# Minibinder substitutions against a Thalassotalea DUF2846 protein

A phenylalanine on a β-strand lay at the centre of the site on the target, a DUF2846 domain-containing protein from Thalassotalea. All structures and binding effects here were predicted by computation, and none was measured.

Target sequence: MKLTKPLAIALFGFMPFVSFADDNSEQATAQAAELSNQCGVVSIYKRPPENKNIYWVNINTVDGVPVGSGSHTFQLSPGLHKIKVVEQITDSYFTRRRGKMLNYKVFEINVEPNKKYYLGAKYLRKHRSKLTTGEYWEPIIWKTSDRDCEI

Starting 66-residue minibinder: MKNFEIIDLKTKKTIPFQAASLEEAREKKRELVAKHGLDPKKVRLIILAKKDGTEYKILIYDPEDQ

Predicted complex (target, then binder):
């Protein structure tokens, strides 16, 4: 029943990540490098197919963290994330009724490693009059592609 | 106060800092890029966030980084 030796070694990856710390912990460095190499990407930066009633969204928060306007693509750890979004539907008949109303929704996504997810707003035309409840739309993933992480 | 980093994609070196908001963090990023002579197209802003008690990183792609 002898020990179990090279467990920590299997977690070793090469990442000269340690920003400035002259850290000598080879095991901690390998674990940090492995974790930083596991990511997925979420984006709103791709024109959705409007002919299929899929429109742009804007992102407000990621896991409750405000990310503001101007940020359109995010690299996240694998696993479950909550993204607060709002539709940017441009159907002219609908926009006259909605006006400047903001109907935020929280979208939950399970991020897989090395995947890029494109978000959009599915316009549910049969519910177009249900403005205050927000039933006229739902957030969706309308495209998924392979993507290597930048870091 | 919230925790942030910038990362230089060329060297993988990080510079941690704190700021009260993402807007302040973007300004600090610009300052650090200039101070250290970094290529602004090769620097990314990272939010150090927590989810269920576990720390993780949100890397942000700004339009200005392209």
């Amino acid at each position: 029943m002898k020990l179990t030796k090279p467990l920590a070694i299997a977690l070793f990856g090469f990442m000269p990540f340690v920003s400035f710390a002259d850290d000598n912990s080879e095991q901690a460095t390998a674990q940090a490098a492995e974790l930083s190499n596991q990511c997925g990407v979420v984006s709103i930066y791709k024109r959705p197919p409007e002919n299929k009633n899929i429109y742009w969204v804007n992102i407000n928060t990621v896991d409750g963290v405000p990310v503001g306007s101007g940020s359109h693509t995010f690299q996240l750890s694998p696993g479950l994330h909550k993204i607060k979004v709002v539709e940017q539907i441009t159907d002219s008949y609908f926009t006259r009724r909605r006006g400047k109303m903001l109907n935020y929704k929280v979208f939950e996504i399970n991020v897989e490693p090395n995947k890029k997810y494109y978000l959009g707003a599915k316009y549910l035309r049969k519910h177009r009059s249900k403005l205050t409840t927000g039933e006229y739309w739902e957030p969706i993933i309308w495209k998924t592609s392979d993507r290597d992480c930048e870091i | 106060m919230k925790n942030f980093e910038i990362i230089d994609l060329k060297t993988k070196k990080t510079i941690p800092f704190q700021a009260a908001s993402l807007e302040e963090a973007r300004e600090k990023k610009r300052e650090l890029v200039a101070k250290h002579g970094l290529d602004p197209k090769k620097v990314r802003l990272i939010i150090l966030a927590k989810k269920d008690g576990t720390e993780y990183k949100i890397l942000i792609y700004d339009p200005e980084d392209q």

In the starting model, binder L59 and Y61 made backbone hydrogen bonds with target Q75 and T73, laying the binder's fourth strand beside target F74. Below, substituted residues always belong to the binder, and the residues they contact belong to the target.

1. T14->Q/I60->F. T14 had no steady target contact, while I60, on the fourth strand, rested against F74. This binder was predicted to bind more weakly than the starting design. F60 still met F74 and Q14 stayed uninvolved, but binder Y56 lost contact with S77. The bulkier ring may have disturbed how the strand sat.

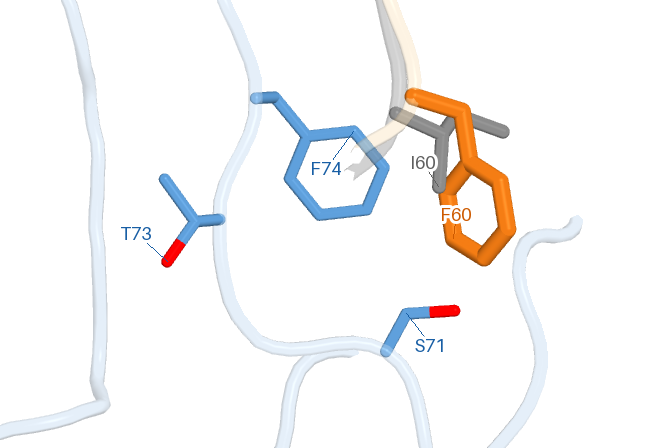
I60->F beside target S71, T73 and F74, with the old side chain gray, the new one orange and target residues blue. In every panel, a dashed line is a polar contact in that particular model; only those that persist from model to model count as bonds in the text.

2. K12->D/K51->D. K12 grazed E150 and I151; K51, on the third strand, touched D63 and H81 and hydrogen-bonded to the L80 backbone. The predicted consequence was greatly weakened binding. No reliable pose emerged, though repulsion between D51 and the target's acidic D63 is a plausible cause.

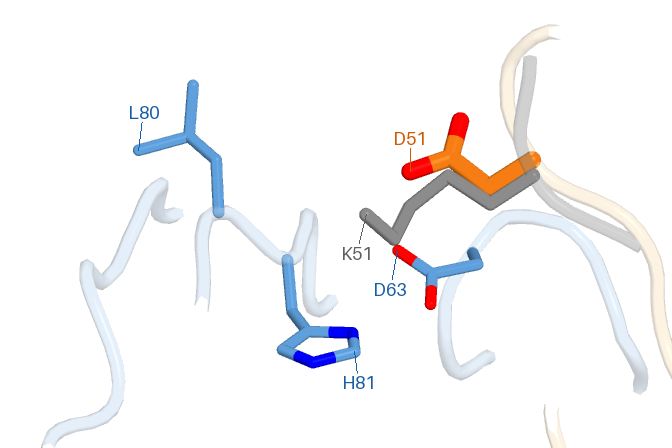
K51->D laid onto the earlier pose, with target D63, L80 and H81.

3. K12->D/I58->L. K12 lay at the interface's edge, whereas I58 sat against hydrophobic V62, F74 and L76. Modeling suggested that the binder lost much of its affinity. It could not be placed confidently. Leucine may fit this patch poorly, but K12->D, shared with design 2, could also be responsible.

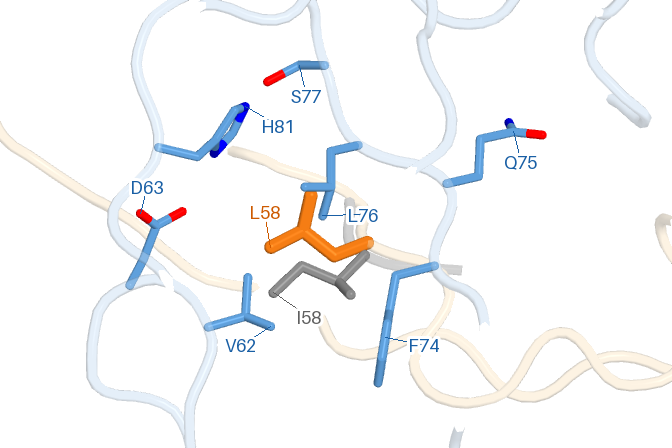
I58->L laid onto the earlier pose, near target V62, F74 and L76.

4. R44->K/A49->L. On the third strand, R44 formed a salt bridge with E150 and A49 brushed V65. Predicted binding was weaker than for the best design so far. L49 reached V65, but K44 held no steady contact, and binder K51 and Y56 lost contacts around S77, L80 and H81. Lysine may lack the reach and geometry of arginine that the bridge needed.

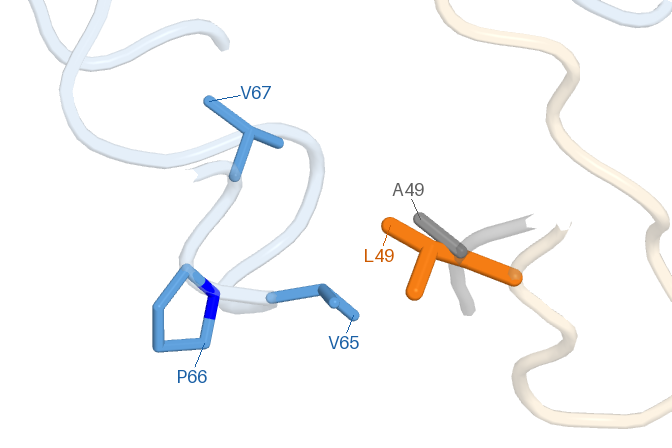
A49->L near target V65, P66 and V67, with the old binder laid onto the new pose.

5. T11->N/I60->L. Loop residue T11 had no lasting contact, and I60 touched F74. The computed result was much weaker binding, with no dependable pose. Leucine lacks isoleucine's strand-favoring branch at the β-carbon, which may have mattered, although T11->N was not tested separately.

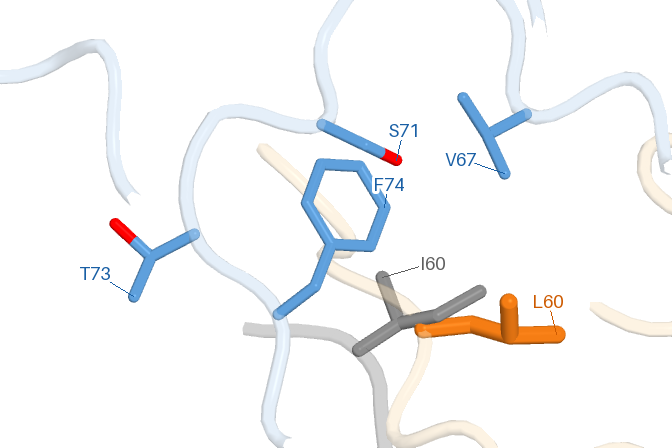
I60->L laid onto the earlier pose, near target T73 and F74.

6. K51->Y/Y61->F. K51 contacted D63, L80 and H81. Y61, just past the fourth strand, lay against T73 and F74 and hydrogen-bonded to E150. Modeling indicated a large loss of affinity and left the pose uncertain. Removing either lysine's charge near D63 or tyrosine's hydroxyl could have contributed.

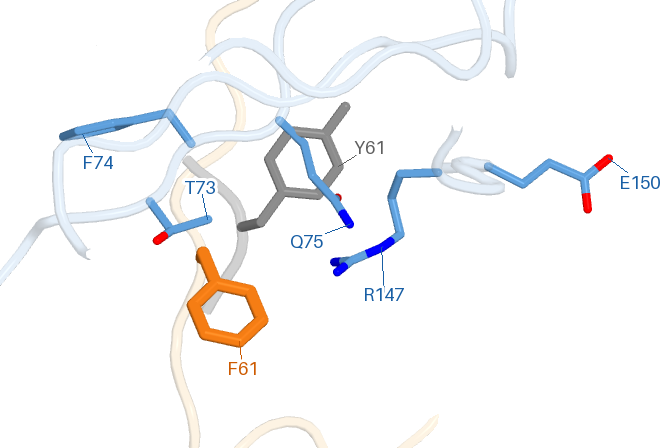
Y61->F with target T73, F74 and E150.

7. Y56->W/I58->V. On the fourth strand, Y56 hydrogen-bonded to D63 and touched S77 and H81, while I58 covered V62, F74 and L76. This binder was expected to bind far more weakly than the best design so far. Its placement was unresolved. Tryptophan is larger and has no hydroxyl, so it may have been unable to reproduce the bond to D63.

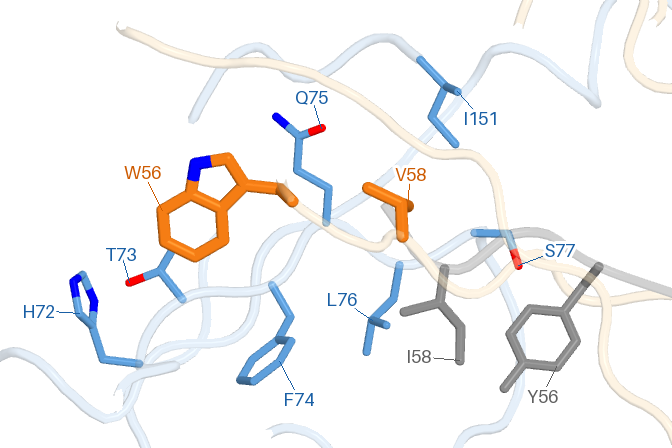
Y56->W/I58->V with target F74, L76 and S77.

8. L9->N/R26->D. Loop residue L9 skimmed E150 and I151, and R26, on the first helix, hydrogen-bonded to S71. The predicted consequence was sharply weakened binding, without a trustworthy pose. Aspartate may be too short to reach S71, and asparagine would offer I151 little hydrophobic surface.

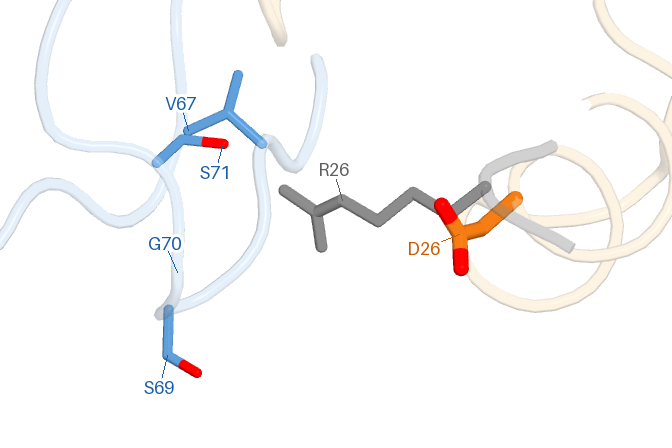
R26->D with target V67, G70 and S71.

9. K2->F/I60->V. K2, on the first strand, only grazed P66, and I60 lay against F74. Modeling suggested that the binder gained affinity, and both substitutions were carried forward. F2 covered V65 and P66, V60 kept F74, and binder Y56 added a hydrogen bond to H81. The new hydrophobic contact, the compact β-branched valine or both may have helped.

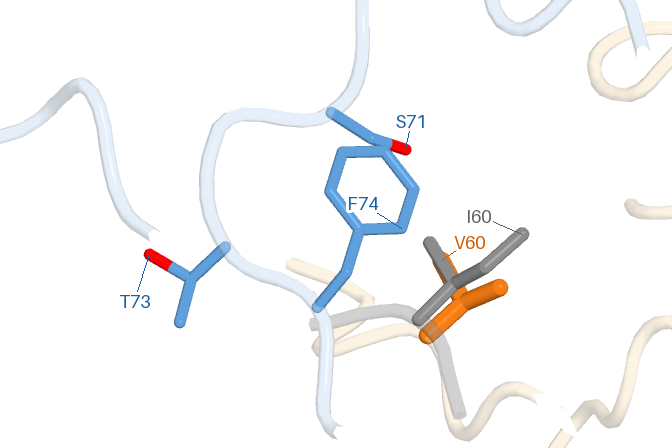
I60->V with target S71, T73 and F74.

10. F2->L/I58->D. F2 rested on V65 and P66, and I58 on V62, F74 and L76. This binder was predicted to bind far more weakly than design 9, and no convincing pose was found. Burying a charged aspartate in that hydrophobic patch would probably be costly.

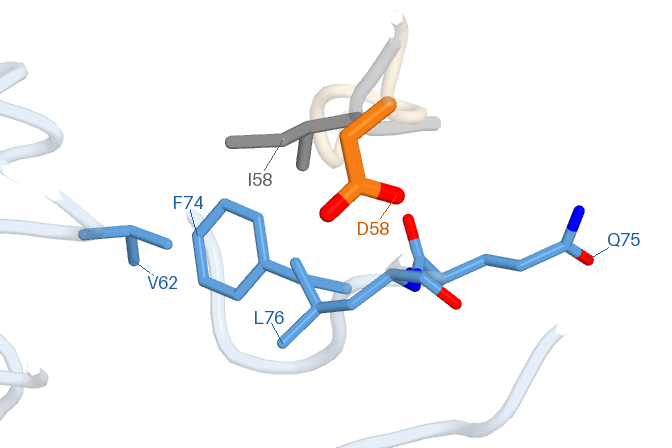
I58->D laid onto the earlier pose, near target V62, F74 and L76.

11. Y56->H/I58->L/Y61->K. Y56 hydrogen-bonded to D63 and H81, I58 occupied the hydrophobic patch, and Y61 lay along T73, F74 and Q75. The computed consequence was greatly weakened binding. With several interface side chains replaced and no reliable pose, the cause could not be assigned.

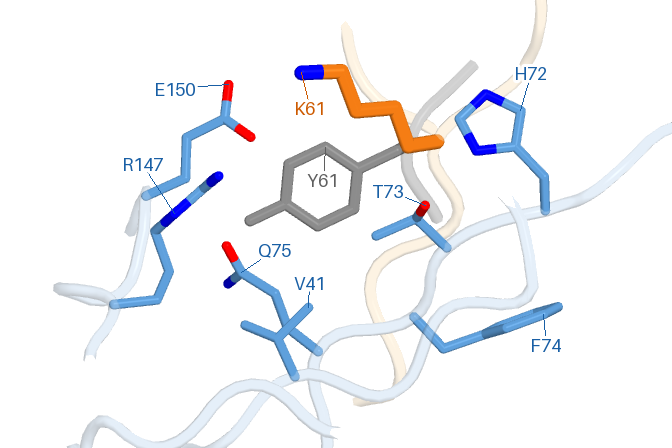
Y61->K with target T73, F74, Q75 and E150.

12. L22->Y/R26->K/I47->L. From the first helix, L22 touched V67 and R26 hydrogen-bonded to S71 and the G70 backbone; I47, on the third strand, touched V65. Modeling suggested a steep loss of affinity and gave no secure placement. Tyrosine might crowd V67, and lysine might not replace arginine's hydrogen bonds.

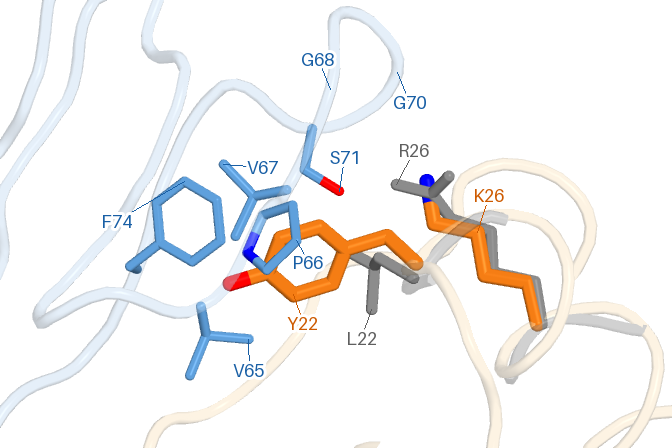
L22->Y/R26->K laid onto the earlier pose, near target V67, G70 and S71.

13. I47->L/Y61->K. I47 contacted V65, and Y61 contacted T73, F74 and Q75. Predicted binding was far weaker than for the best design so far. L47 still met V65. K61 kept the backbone bond to T73 and formed a salt bridge with E150, but no longer touched F74 or Q75, and binder Y56 lost its bond to H81. The new charge pair apparently could not make up for these losses.

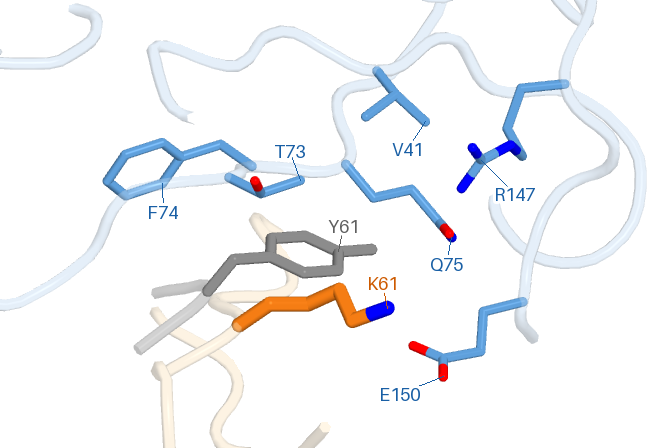
Y61->K with target T73, Q75, R147 and E150.

14. K57->T/V60->Y. K57 made only glancing contact with Q75 and S77, while V60 sat against F74. The predicted consequence was much weaker binding, with the pose undetermined. Together with design 1, this suggested that aromatic rings fit poorly at position 60, although neither design isolated that change.

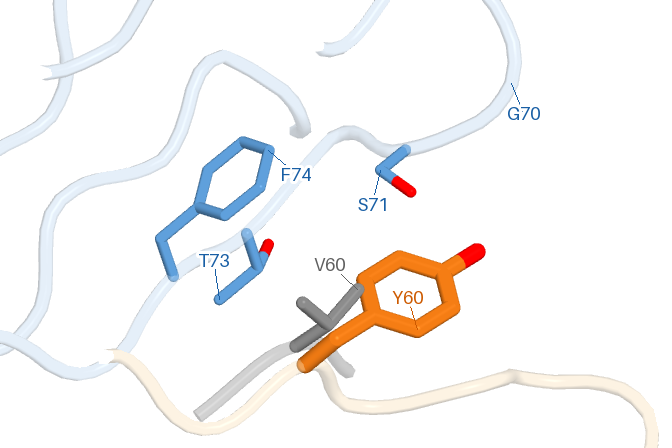
V60->Y laid onto the earlier pose, near target S71, T73 and F74.

15. P40->R/Y61->L. Loop residue P40 had no steady contact, and Y61 lay along T73, F74 and Q75. Modeling suggested that the binder gained affinity, making this the best design so far. L61 kept the backbone bond and nestled against V41, T73 and E150; binder L22 reached F74 and binder P63 reached Y45. R40 stayed off the interface, so a better fit by leucine is the likelier, though unproven, explanation.

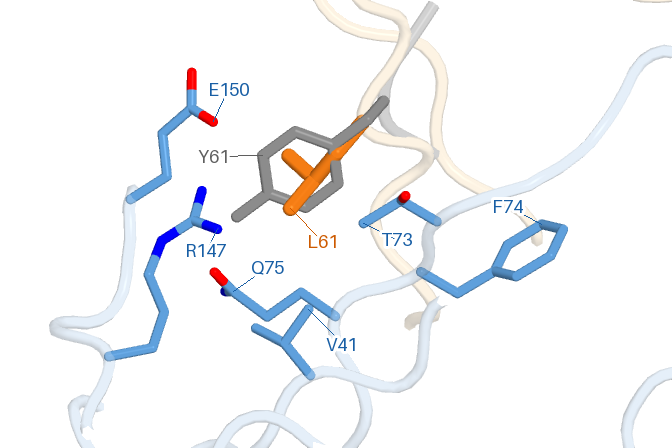
Y61->L with target V41, T73 and E150.

16. I47->W/Y56->L. I47 touched V65, and Y56 hydrogen-bonded to D63 and H81. This binder was predicted to bind far more weakly than design 15. W47 spread across V65, P66 and V67, but the pose shifted, and L56 merely touched D63. Tryptophan's bulk may have displaced the binder, while leucine could not supply tyrosine's hydrogen bonds.

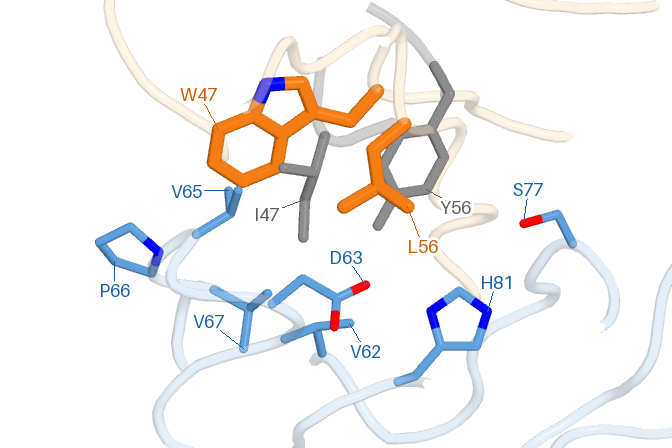
I47->W/Y56->L with target D63, V65, P66, V67 and H81.

17. F2->L/I58->V/L59->V. F2 covered V65 and P66, I58 met V62, F74 and L76, and L59 touched Q75, E150 and I151. The predicted consequence was strengthened binding, and all three substitutions were kept. L2 only brushed P66, V58 retained F74 and L76, and V59 retained Q75 and I151. Elsewhere, binder R44 reached I151, L61 reached Q75 and Q66 hydrogen-bonded to E150, while binder I47 left V65. The substituted residues' own contacts do not explain the gain, but small, strand-favoring valines may have let their neighbors settle closer.

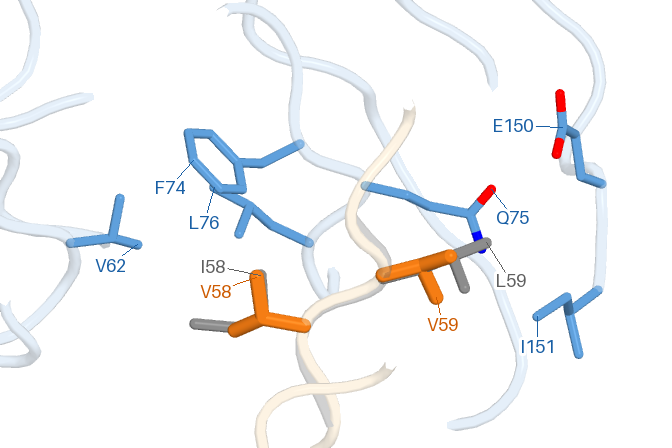
I58->V/L59->V with target F74, Q75, L76 and I151.

18. L22->I/L61->A. L22 touched V67, and L61 touched V41, T73 and Q75. Modeling suggested a large loss of affinity relative to design 17, with no credible pose. Alanine was probably too small to fill leucine's place, though a β-branched residue in the helix may also have hurt.

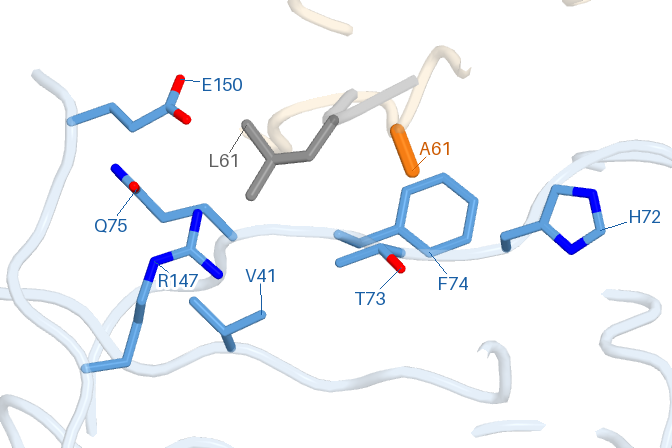
L61->A laid onto the earlier pose, near target V41, T73 and Q75.

19. R26->E/V59->H. R26 hydrogen-bonded to S71, and V59 lay against Q75 and I151. This binder was expected to bind far more weakly than the best design so far. E26 made no steady contact, and H59 kept the backbone bond to Q75 but lost I151. Binder L9 and R44 also left I151, and the salt bridge to E150 disappeared. Histidine may have disrupted that cluster while glutamate loosened the helix's hold.

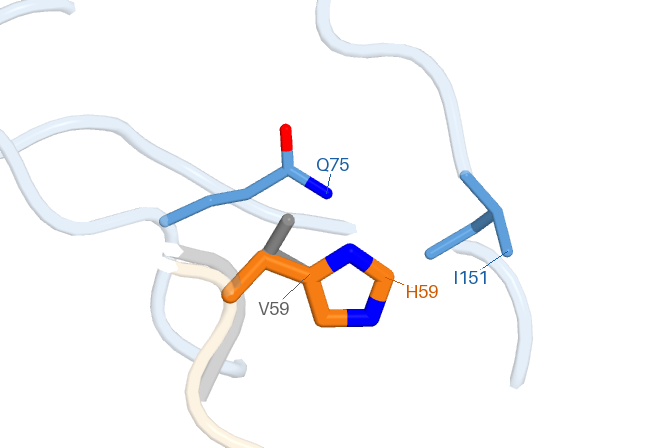
V59->H with target Q75 and I151.

Design 17 was the best overall, with a confidently modelled interface and far stronger predicted binding than the start. It carried K2->L/P40->R/I58->V/L59->V/I60->V/Y61->L.

Final sequence: MLNFEIIDLKTKKTIPFQAASLEEAREKKRELVAKHGLDRKKVRLIILAKKDGTEYKVVVLDPEDQ

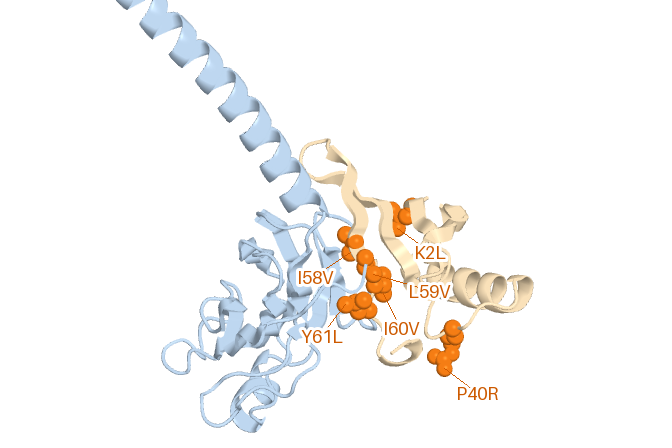
The final complex, with the target pale blue, the binder pale orange and side chains that differ from the start as orange spheres.

The predictions favor a binder strand that pairs with the backbone of target Q75 and T73 through positions 59 and 61. Along it, they favor compact β-branched side chains at 58 to 60, facing target F74, L76 and I151, followed by leucine at 61 against target V41 and T73. Around this core, they favor keeping binder Y56 at target D63 and H81, K51 at the target L80 backbone, R44 at target E150, R26 at target S71 and L22 at target V67.

Designs were predicted to bind more weakly when they had aromatics or leucine at 60, leucine or aspartate at 58, histidine at 59, lysine or alanine at 61, acids at 26 or 51, or any of the replacements tried for Y56. Because substitutions always came in groups, these are inferred preferences, with the most support where several designs agreed.